# A nanobody against a Bacteroidota XRE family transcriptional regulator

The starting design was a 124-residue nanobody that sat with its CDR2 and CDR3 loops against helices and loops of the target, an XRE family transcriptional regulator from Bacteroidota.

Target sequence: MMTNTNLPSEIEQYVIDFVKQLRKDRKLSQEDIGNIIGVSRSYIQDIESLSRSATYNLDHINSLSDYFKLSPQAFLPPKAFPN

Starting design: QVQLVESGGGLVQAGGSLRLSCAASERISDFGALGWFRQAPGKEREFVAAIWWIGGFTDYADSVKGRFTISRDNNKNTISLQMNSLKPEDTAVYYCAAVRFGSDPTDPGQAYHWGQGTQVTVSS

Predicted structure:
């Protein structure tokens, strides 16, 4: 197992997991997500990979929210992760 | 086709406990969230408890907080509701419900699948 010194935070990992499940639920590929937010399929593959530190930013979340007709709030956990 | 089947209801004395289960025909990971609602005679269906798939977050109606606990068992494709310190006002039909990713599991209008319900009666 490769370690990554810039692993996503708990909330970043939540968003990654949510987008991954959302795209599978809607039968979309990593390439489809990339096209929505203007990045390559390999960038999405890196985001979804355990060995990479790439994450979604707020502009990405906004674009995904608009595409899926969801509130941007839907992409975030219902409560904060405890400190 | 998704099916949700509740079990574990019954008659119990005030102060007692019951454990409800909801078996899903699909993997629990296929739902955005699962939850429990209840409907007493002559009242609207109301939110009781929910569990989100991503992150395992839970939420409860104020009236049951501290007394009820929702949990999930991914291997058995079930969620459960442990109900402690039961009161007569907890008497209702309890329904399991599923919502899609991005939908609000506390809003019964966003549920896309419902179980048949299980009766819980709490006598004084």
């Amino acid at each position: 197992m490769m370690t990554n010194t810039n692993l996503p935070s708990e909330i970043e990992q939540y968003v990654i997991d949510f987008v991954k499940q959302l795209r599978k639920d809607r039968k979309l590929s990593q390439e489809d997500i990339g096209n929505i937010i203007g990045v390559s399929r390999s960038y999405i593959q890196d985001i979804e990979s355990l060995s990479r530190s790439a994450t979604y930013n707020l502009d990405h979340i906004n674009s995904l929210s608009d595409y899926f007709k969801l509130s941007p709030q839907a992409f975030l956990p219902p409560k904060a992760f405890p400190n | 086709q998704v099916q949700l089947v509740e079990s574990g209801g019954g008659l119990v004395q005030a102060g007692g406990s019951l454990r409800l289960s909801c078996a899903a025909s699909e993997r629990i990971s296929d739902f955005g969230a699962l939850g429990w609602f209840r409907q007493a005679p002559g009242k609207e269906r109301e939110f009781v408890a929910a569990i989100w798939w991503i992150g395992g977050f839970t939420d409860y109606a104020d009236s049951v907080k501290g007394r009820f606990t929702i949990s999930r068992d991914n291997n058995k494709n079930t969620i459960s509701l442990q109900m402690n310190s039961l009161k007569p006002e907890d008497t209702a039909v309890y329904y399991c419900a599923a919502v899609r990713f991005g939908s609000d599991p506390t809003d019964p209008g966003q549920a896309y699948h419902w179980g048949q319900g299980t009766q819980v009666t709490v006598s004084s």

Residues are numbered sequentially along each chain, not by an antibody scheme. In CDR2, Trp52 rested on target Pro78, Ile54 lay against a target helix, and Phe57 covered target Tyr14 and the neighboring loop. Binder Thr58 and Asp59 both engaged target Lys79. From CDR3, Phe101 met the helix farther along.

All structures and binding outcomes here were computed, not measured. Each variant was built on and compared with the reference, the best design up to that point.

## Asp59Gln + Phe101Val

Asp59 formed a salt bridge with target Lys79, and Phe101 lay against target Phe18, Gln21 and Asp25. The variant looked like a worse binder in the prediction, and its position was uncertain. Losing either the charge pair or the broad ring could have been responsible.

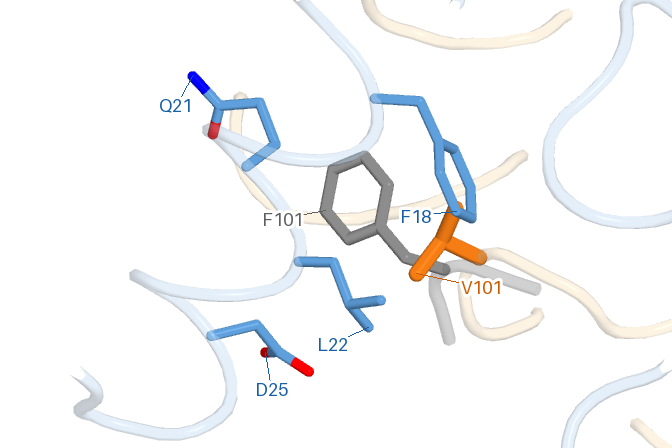
Phe101Val overlaid on the reference pose near target Phe18, Gln21, Leu22 and Asp25, with the old side chain gray, the new one orange and target residues blue. Here and below, any dashes link polar atoms that lie close in one sampled model; the text follows the consensus of the predictions, so the two can differ.

## Phe57Trp + Asp59Trp

Phe57 touched target Tyr14, Pro77, Pro78, Lys79 and Phe81, while Asp59 paired with Lys79. Predicted binding came out weaker, with no reliable placement. Two bulky indoles may have crowded the target loop, and neither could replace the negative charge.

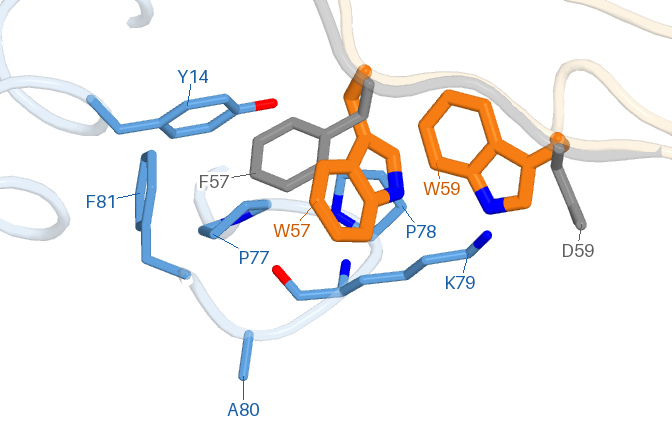
Phe57Trp + Asp59Trp overlaid on the reference pose, with target Tyr14 and Pro77 through Phe81.

## Phe57Lys

Lysine replaced the ring that lay among the target's Tyr14, Phe81 and two prolines. The modelled hold loosened greatly, and the binding geometry was unresolved. A flexible, positive side chain probably suited neither those rings nor nearby target Lys79.

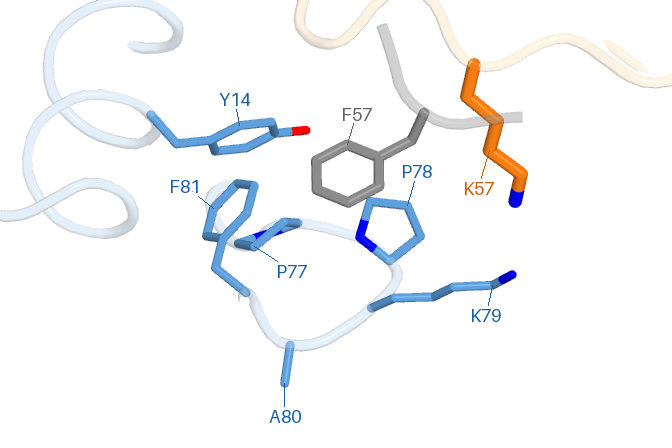
Phe57Lys with target Tyr14 and Pro77 through Phe81.

## Phe101Tyr

This mutation added a hydroxyl to the ring contacting target Phe18, Gln21 and Asp25. The variant lost on predicted affinity and could not be placed with confidence. The hydroxyl may have lacked room or a hydrogen-bonding partner.

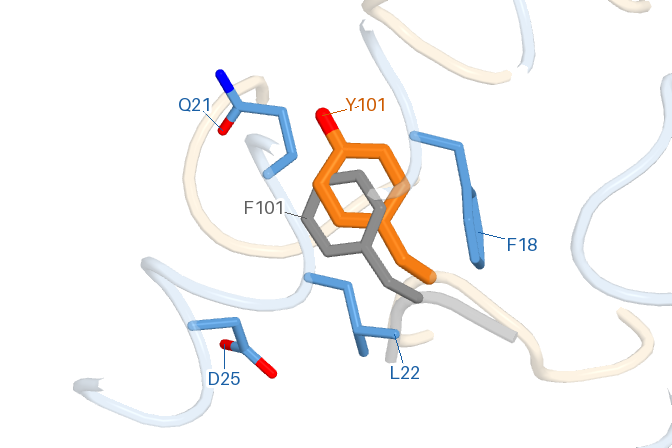
Phe101Tyr overlaid on the reference pose beside target Phe18, Gln21, Leu22 and Asp25.

## Phe57Ser + Gly102Phe

Phe57 bridged target Tyr14 and the proline-containing loop, while CDR3's Gly102 only grazed target Phe18, Leu70 and Ala74. The computed effect was strongly unfavorable, and no dependable arrangement emerged. Serine may have left a gap, or the new ring may have been too large for the glycine site.

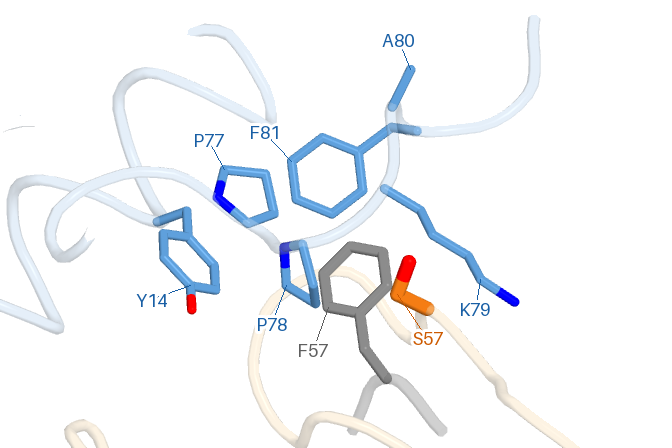
Phe57Ser with target Tyr14 and Pro77 through Phe81.

## Leu34Met

Leu34, in CDR1, had no persistent contact with the target. The mutation helped predicted binding, and this variant became the reference. Met34 made no lasting contact either, so the interface did not explain the gain. The more flexible side chain may have adjusted packing beneath the binder's loops.

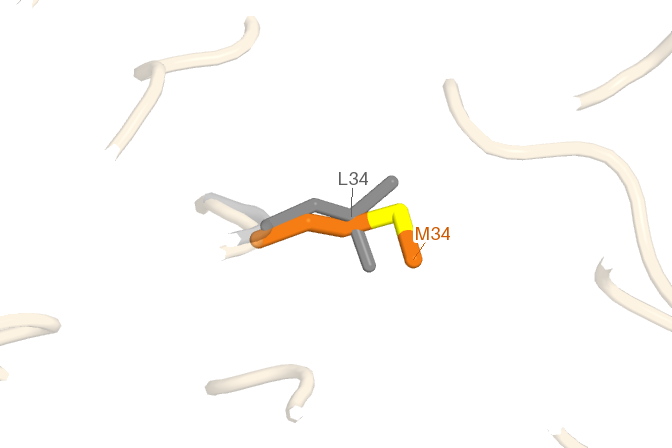
Leu34Met, with no target residue close enough to be drawn.

## Trp53Thr + Asp104Thr

Neither Trp53 in CDR2 nor Asp104 in CDR3 touched the target consistently. The variant looked like a much better binder in the prediction and became the reference, retaining Met34.

Both threonines also lacked steady contacts. Removing bulk or charge might have let the neighboring loop residues settle better, but neither mutation was tested alone. In this reference, Phe101 also reached target Leu22, and binder Arg100 formed a salt bridge with target Asp25.

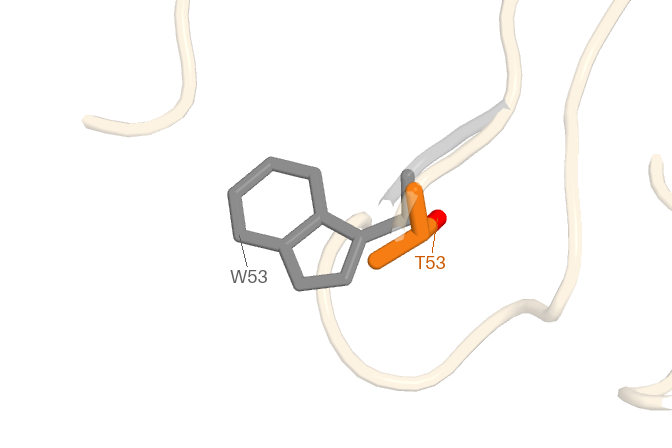
Trp53Thr, with no target residue close enough to be drawn.

## Ile54Trp + Phe101Tyr

Ile54 sat against target Tyr14, Asp17 and Gln21, and Phe101 against target Phe18, Gln21, Leu22 and Asp25. Predicted binding came out far weaker, without a trustworthy pose. Tyr101 had already scored poorly alone on the starting design, and tryptophan may have added crowding along the same helix.

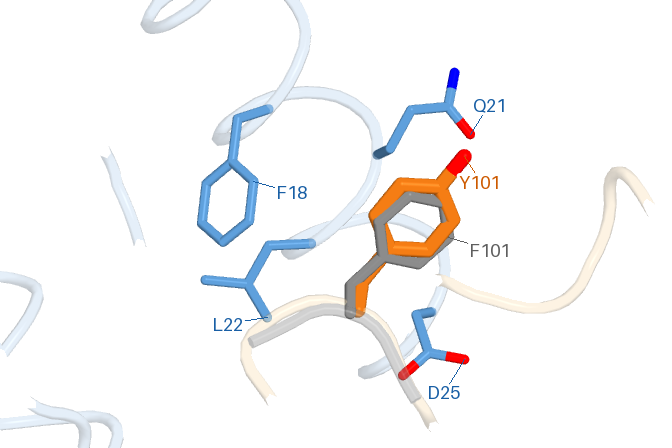
Phe101Tyr with target Phe18, Gln21, Leu22 and Asp25.

## Ile54His + Phe101Gly

These mutations changed the same two side chains, which spanned the target helix from Tyr14 to Asp25. The modelled hold loosened sharply, leaving the binder's position unclear. Glycine removed a whole ring and histidine was more polar than isoleucine, so lost nonpolar packing was a plausible cause.

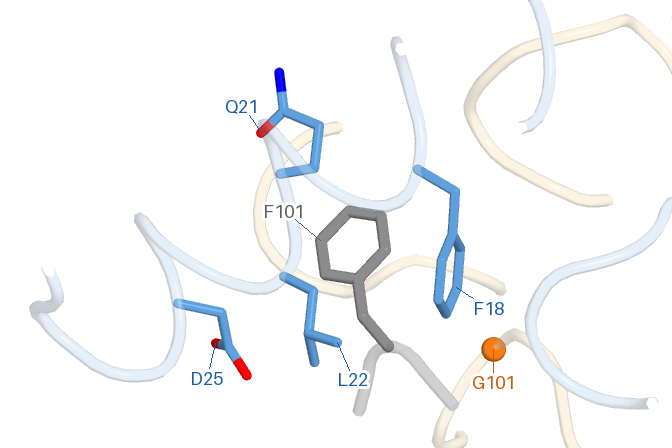
Phe101Gly overlaid on the reference pose beside target Phe18, Gln21, Leu22 and Asp25.

## Phe57Tyr

Here a hydroxyl was added to the ring touching target Tyr14, Pro77, Pro78, Lys79 and Phe81. The variant lost heavily on predicted affinity. Tyr57 kept all those contacts except Phe81, and the backbone hydrogen bond between binder Thr58 and target Lys79 disappeared. Accommodating the hydroxyl may have shifted the ring and its adjoining backbone.

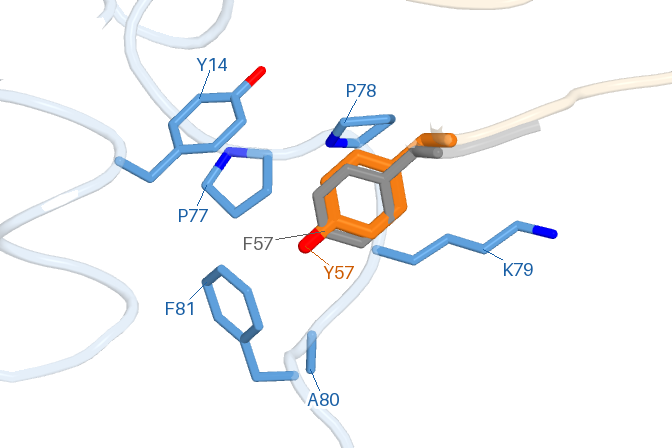
Phe57Tyr with target Tyr14 and Pro77 through Phe81.

## Thr58Val + Gly102Ala

Thr58 made that backbone hydrogen bond with target Lys79, and Gly102 brushed target Phe18, Leu70 and Ala74. The computed effect was very unfavorable, and the complex was poorly defined. Valine could in principle keep a backbone bond, so the cause was unclear. Either the lost hydroxyl or the added methyl at 102 might have altered a loop's shape.

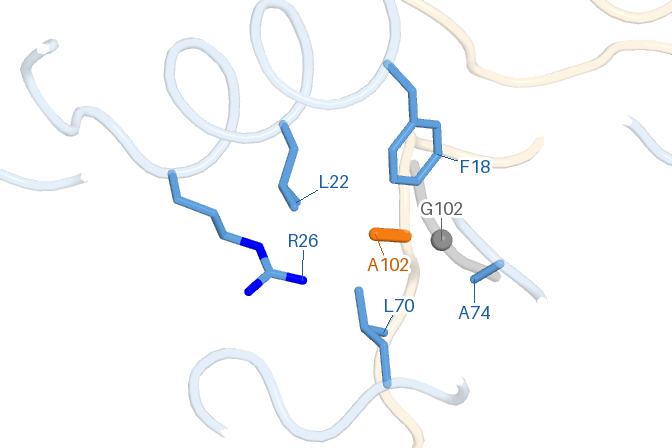
Gly102Ala with target Phe18, Leu22, Arg26, Leu70 and Ala74.

## Gly55Arg

Gly55, in CDR2, made only glancing contact with target Tyr14. The mutation greatly hindered predicted binding, and no convincing placement was found. The loop may have needed glycine's backbone freedom, or lacked space for arginine.

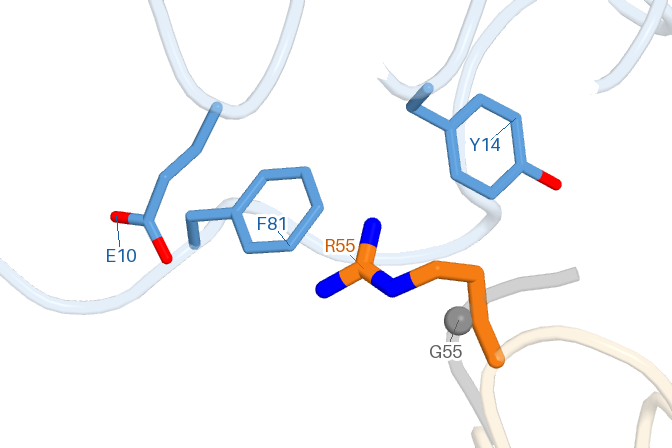
Gly55Arg overlaid on the reference pose near target Glu10, Tyr14 and Phe81.

## Phe101Lys

Lysine replaced the ring lying on target Phe18, Gln21, Leu22 and Asp25. The variant looked like a much worse binder in the prediction, with an uncertain orientation. Although lysine could in principle pair with Asp25, its narrow chain probably could not replace the ring's packing.

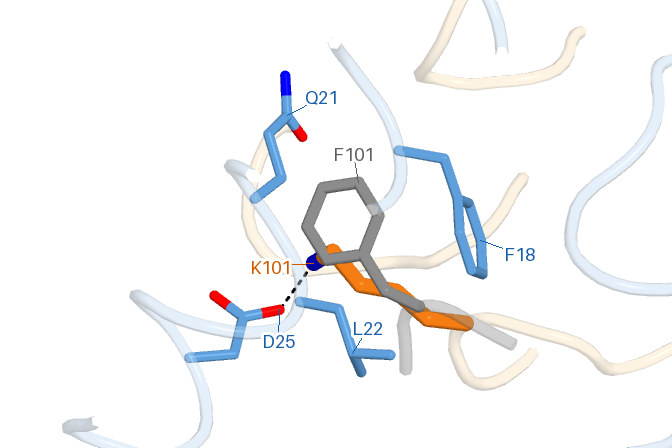
Phe101Lys with target Phe18, Gln21, Leu22 and Asp25.

## Phe57Leu + Gly102Asp

Phe57 nestled between target Tyr14 and the Pro77 to Phe81 loop, while Gly102 skimmed target Phe18, Leu70 and Ala74. Predicted binding came out much weaker, and the new contacts could not be established. Leucine lacked the flat aromatic face, and aspartate brought charge toward a nonpolar patch. Either could have mattered.

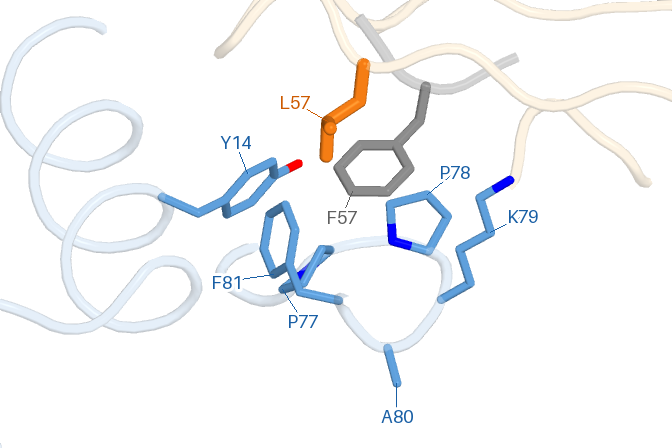
Phe57Leu with target Tyr14 and Pro77 through Phe81.

## Gly32Asn + Ser103Val

Neither Gly32 in CDR1 nor Ser103 in CDR3 had a stable target contact. The modelled hold loosened markedly.

Asn32 now grazed target Phe18, Val103 grazed target Leu70, and binder Gly102 gained a backbone hydrogen bond to target Arg26. However, Arg100 lost its salt bridge to target Asp25, and Phe101 lost contact with target Leu22 and Asp25. CDR3 appeared to have shifted, trading important contacts for lesser ones.

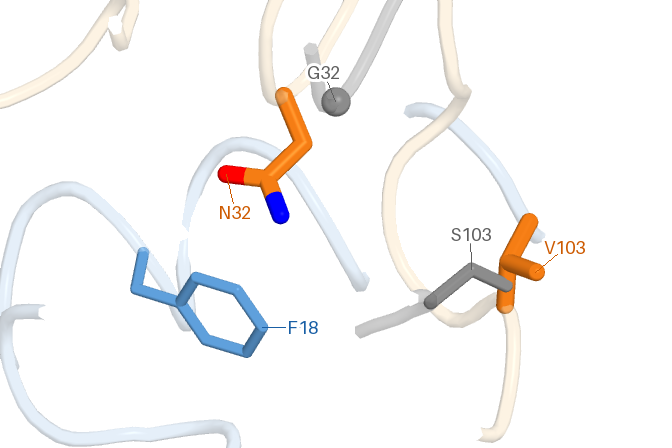
Gly32Asn + Ser103Val with target Phe18.

## Trp52Ile + Gly102Leu

Trp52 rested on target Pro78, and Gly102 lightly touched target Phe18, Leu70 and Ala74. The variant lost by a wide margin on predicted affinity and had no well-supported pose. Possible causes were the loss of a favorable aromatic contact with proline and the extra bulk in CDR3.

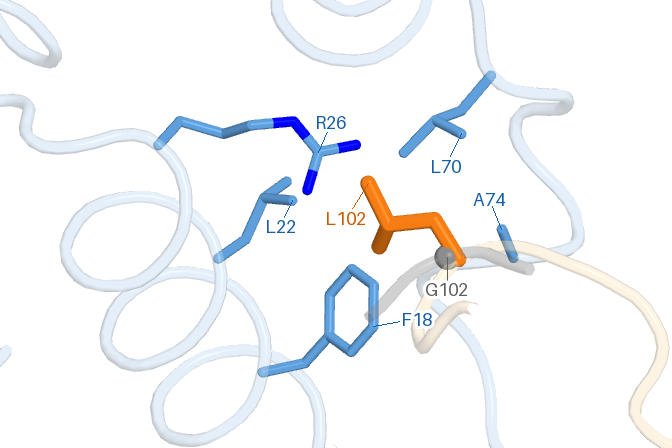
Gly102Leu overlaid on the reference pose near target Phe18, Leu22, Arg26, Leu70 and Ala74.

## Gly102Tyr

This time Gly102, with its faint contacts to target Phe18, Leu70 and Ala74, was changed alone. The computed effect was strongly unfavorable. Tyr102 lay against target Leu22, Arg26 and Leu70, but neighboring Phe101 lost contact with target Asp25. The added side chain probably disturbed the loop's fit more than its own packing could offset.

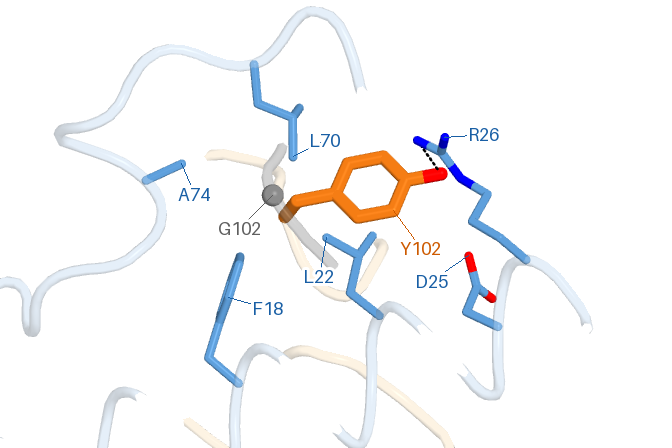
Gly102Tyr with target Phe18, Leu22, Asp25, Arg26, Leu70 and Ala74.

## Phe101Asp

Aspartate replaced the ring contacting target Phe18, Gln21, Leu22 and Asp25. The mutation severely hindered predicted binding, and the binder's placement was unreliable. Lost packing was the likely cause, perhaps compounded by repulsion from target Asp25.

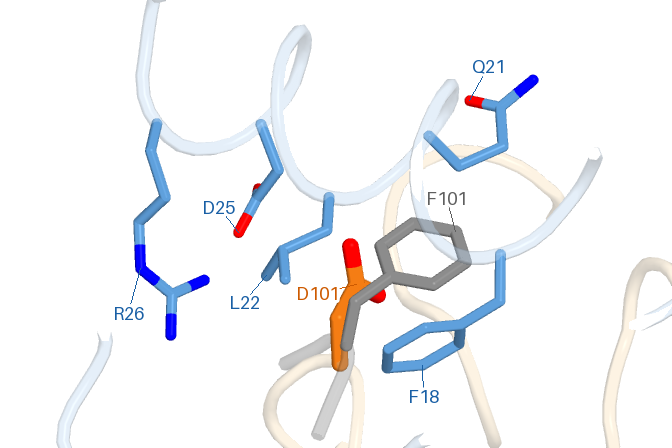
Phe101Asp overlaid on the reference pose beside target Phe18, Gln21, Leu22, Asp25 and Arg26.

## The resulting design and what the target wants

The best design carried Leu34Met + Trp53Thr + Asp104Thr. It was predicted to bind far better than the starting design, with moderate confidence in its interface.

Final sequence: QVQLVESGGGLVQAGGSLRLSCAASERISDFGAMGWFRQAPGKEREFVAAIWTIGGFTDYADSVKGRFTISRDNNKNTISLQMNSLKPEDTAVYYCAAVRFGSTPTDPGQAYHWGQGTQVTVSS

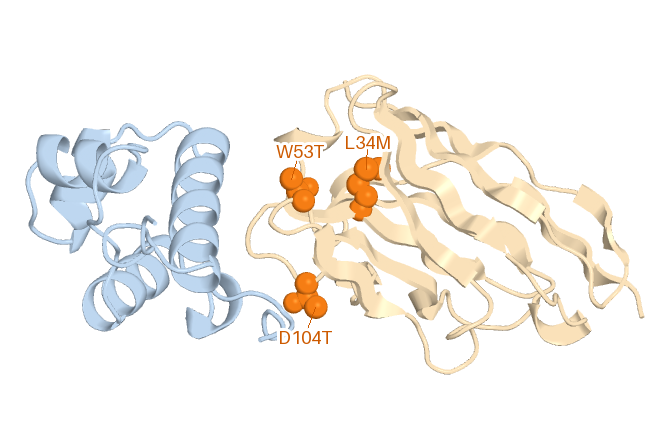
The whole final complex, with the target pale blue, the binder pale orange and side chains that differ from the start as orange spheres.

The predictions favored two phenylalanine anchors on the binder: Phe57 between target Tyr14 and the Pro77 to Phe81 loop, and Phe101 on target Phe18, Gln21, Leu22 and Asp25. Even tyrosine was disfavored at both sites, as were the charged replacements tried.

Around these anchors, the favored design kept aromatic Trp52 on target Pro78 and branched, nonpolar Ile54 on target Tyr14, Asp17 and Gln21. Thr58 bonded to target Lys79 through a backbone hydrogen bond. These three were changed only in paired mutations, so their individual importance remained uncertain. Positively charged Arg100 paired with target Asp25, although it also lay near the like charge of target Arg26.

The predictions argued against replacing binder Gly55 or Gly102, and against adding contacts at the expense of existing CDR3 packing. The predicted gains came from positions without steady target contact, though not every such change helped. They favored keeping the contact residues, with methionine at binder position 34 and threonines together at 53 and 104.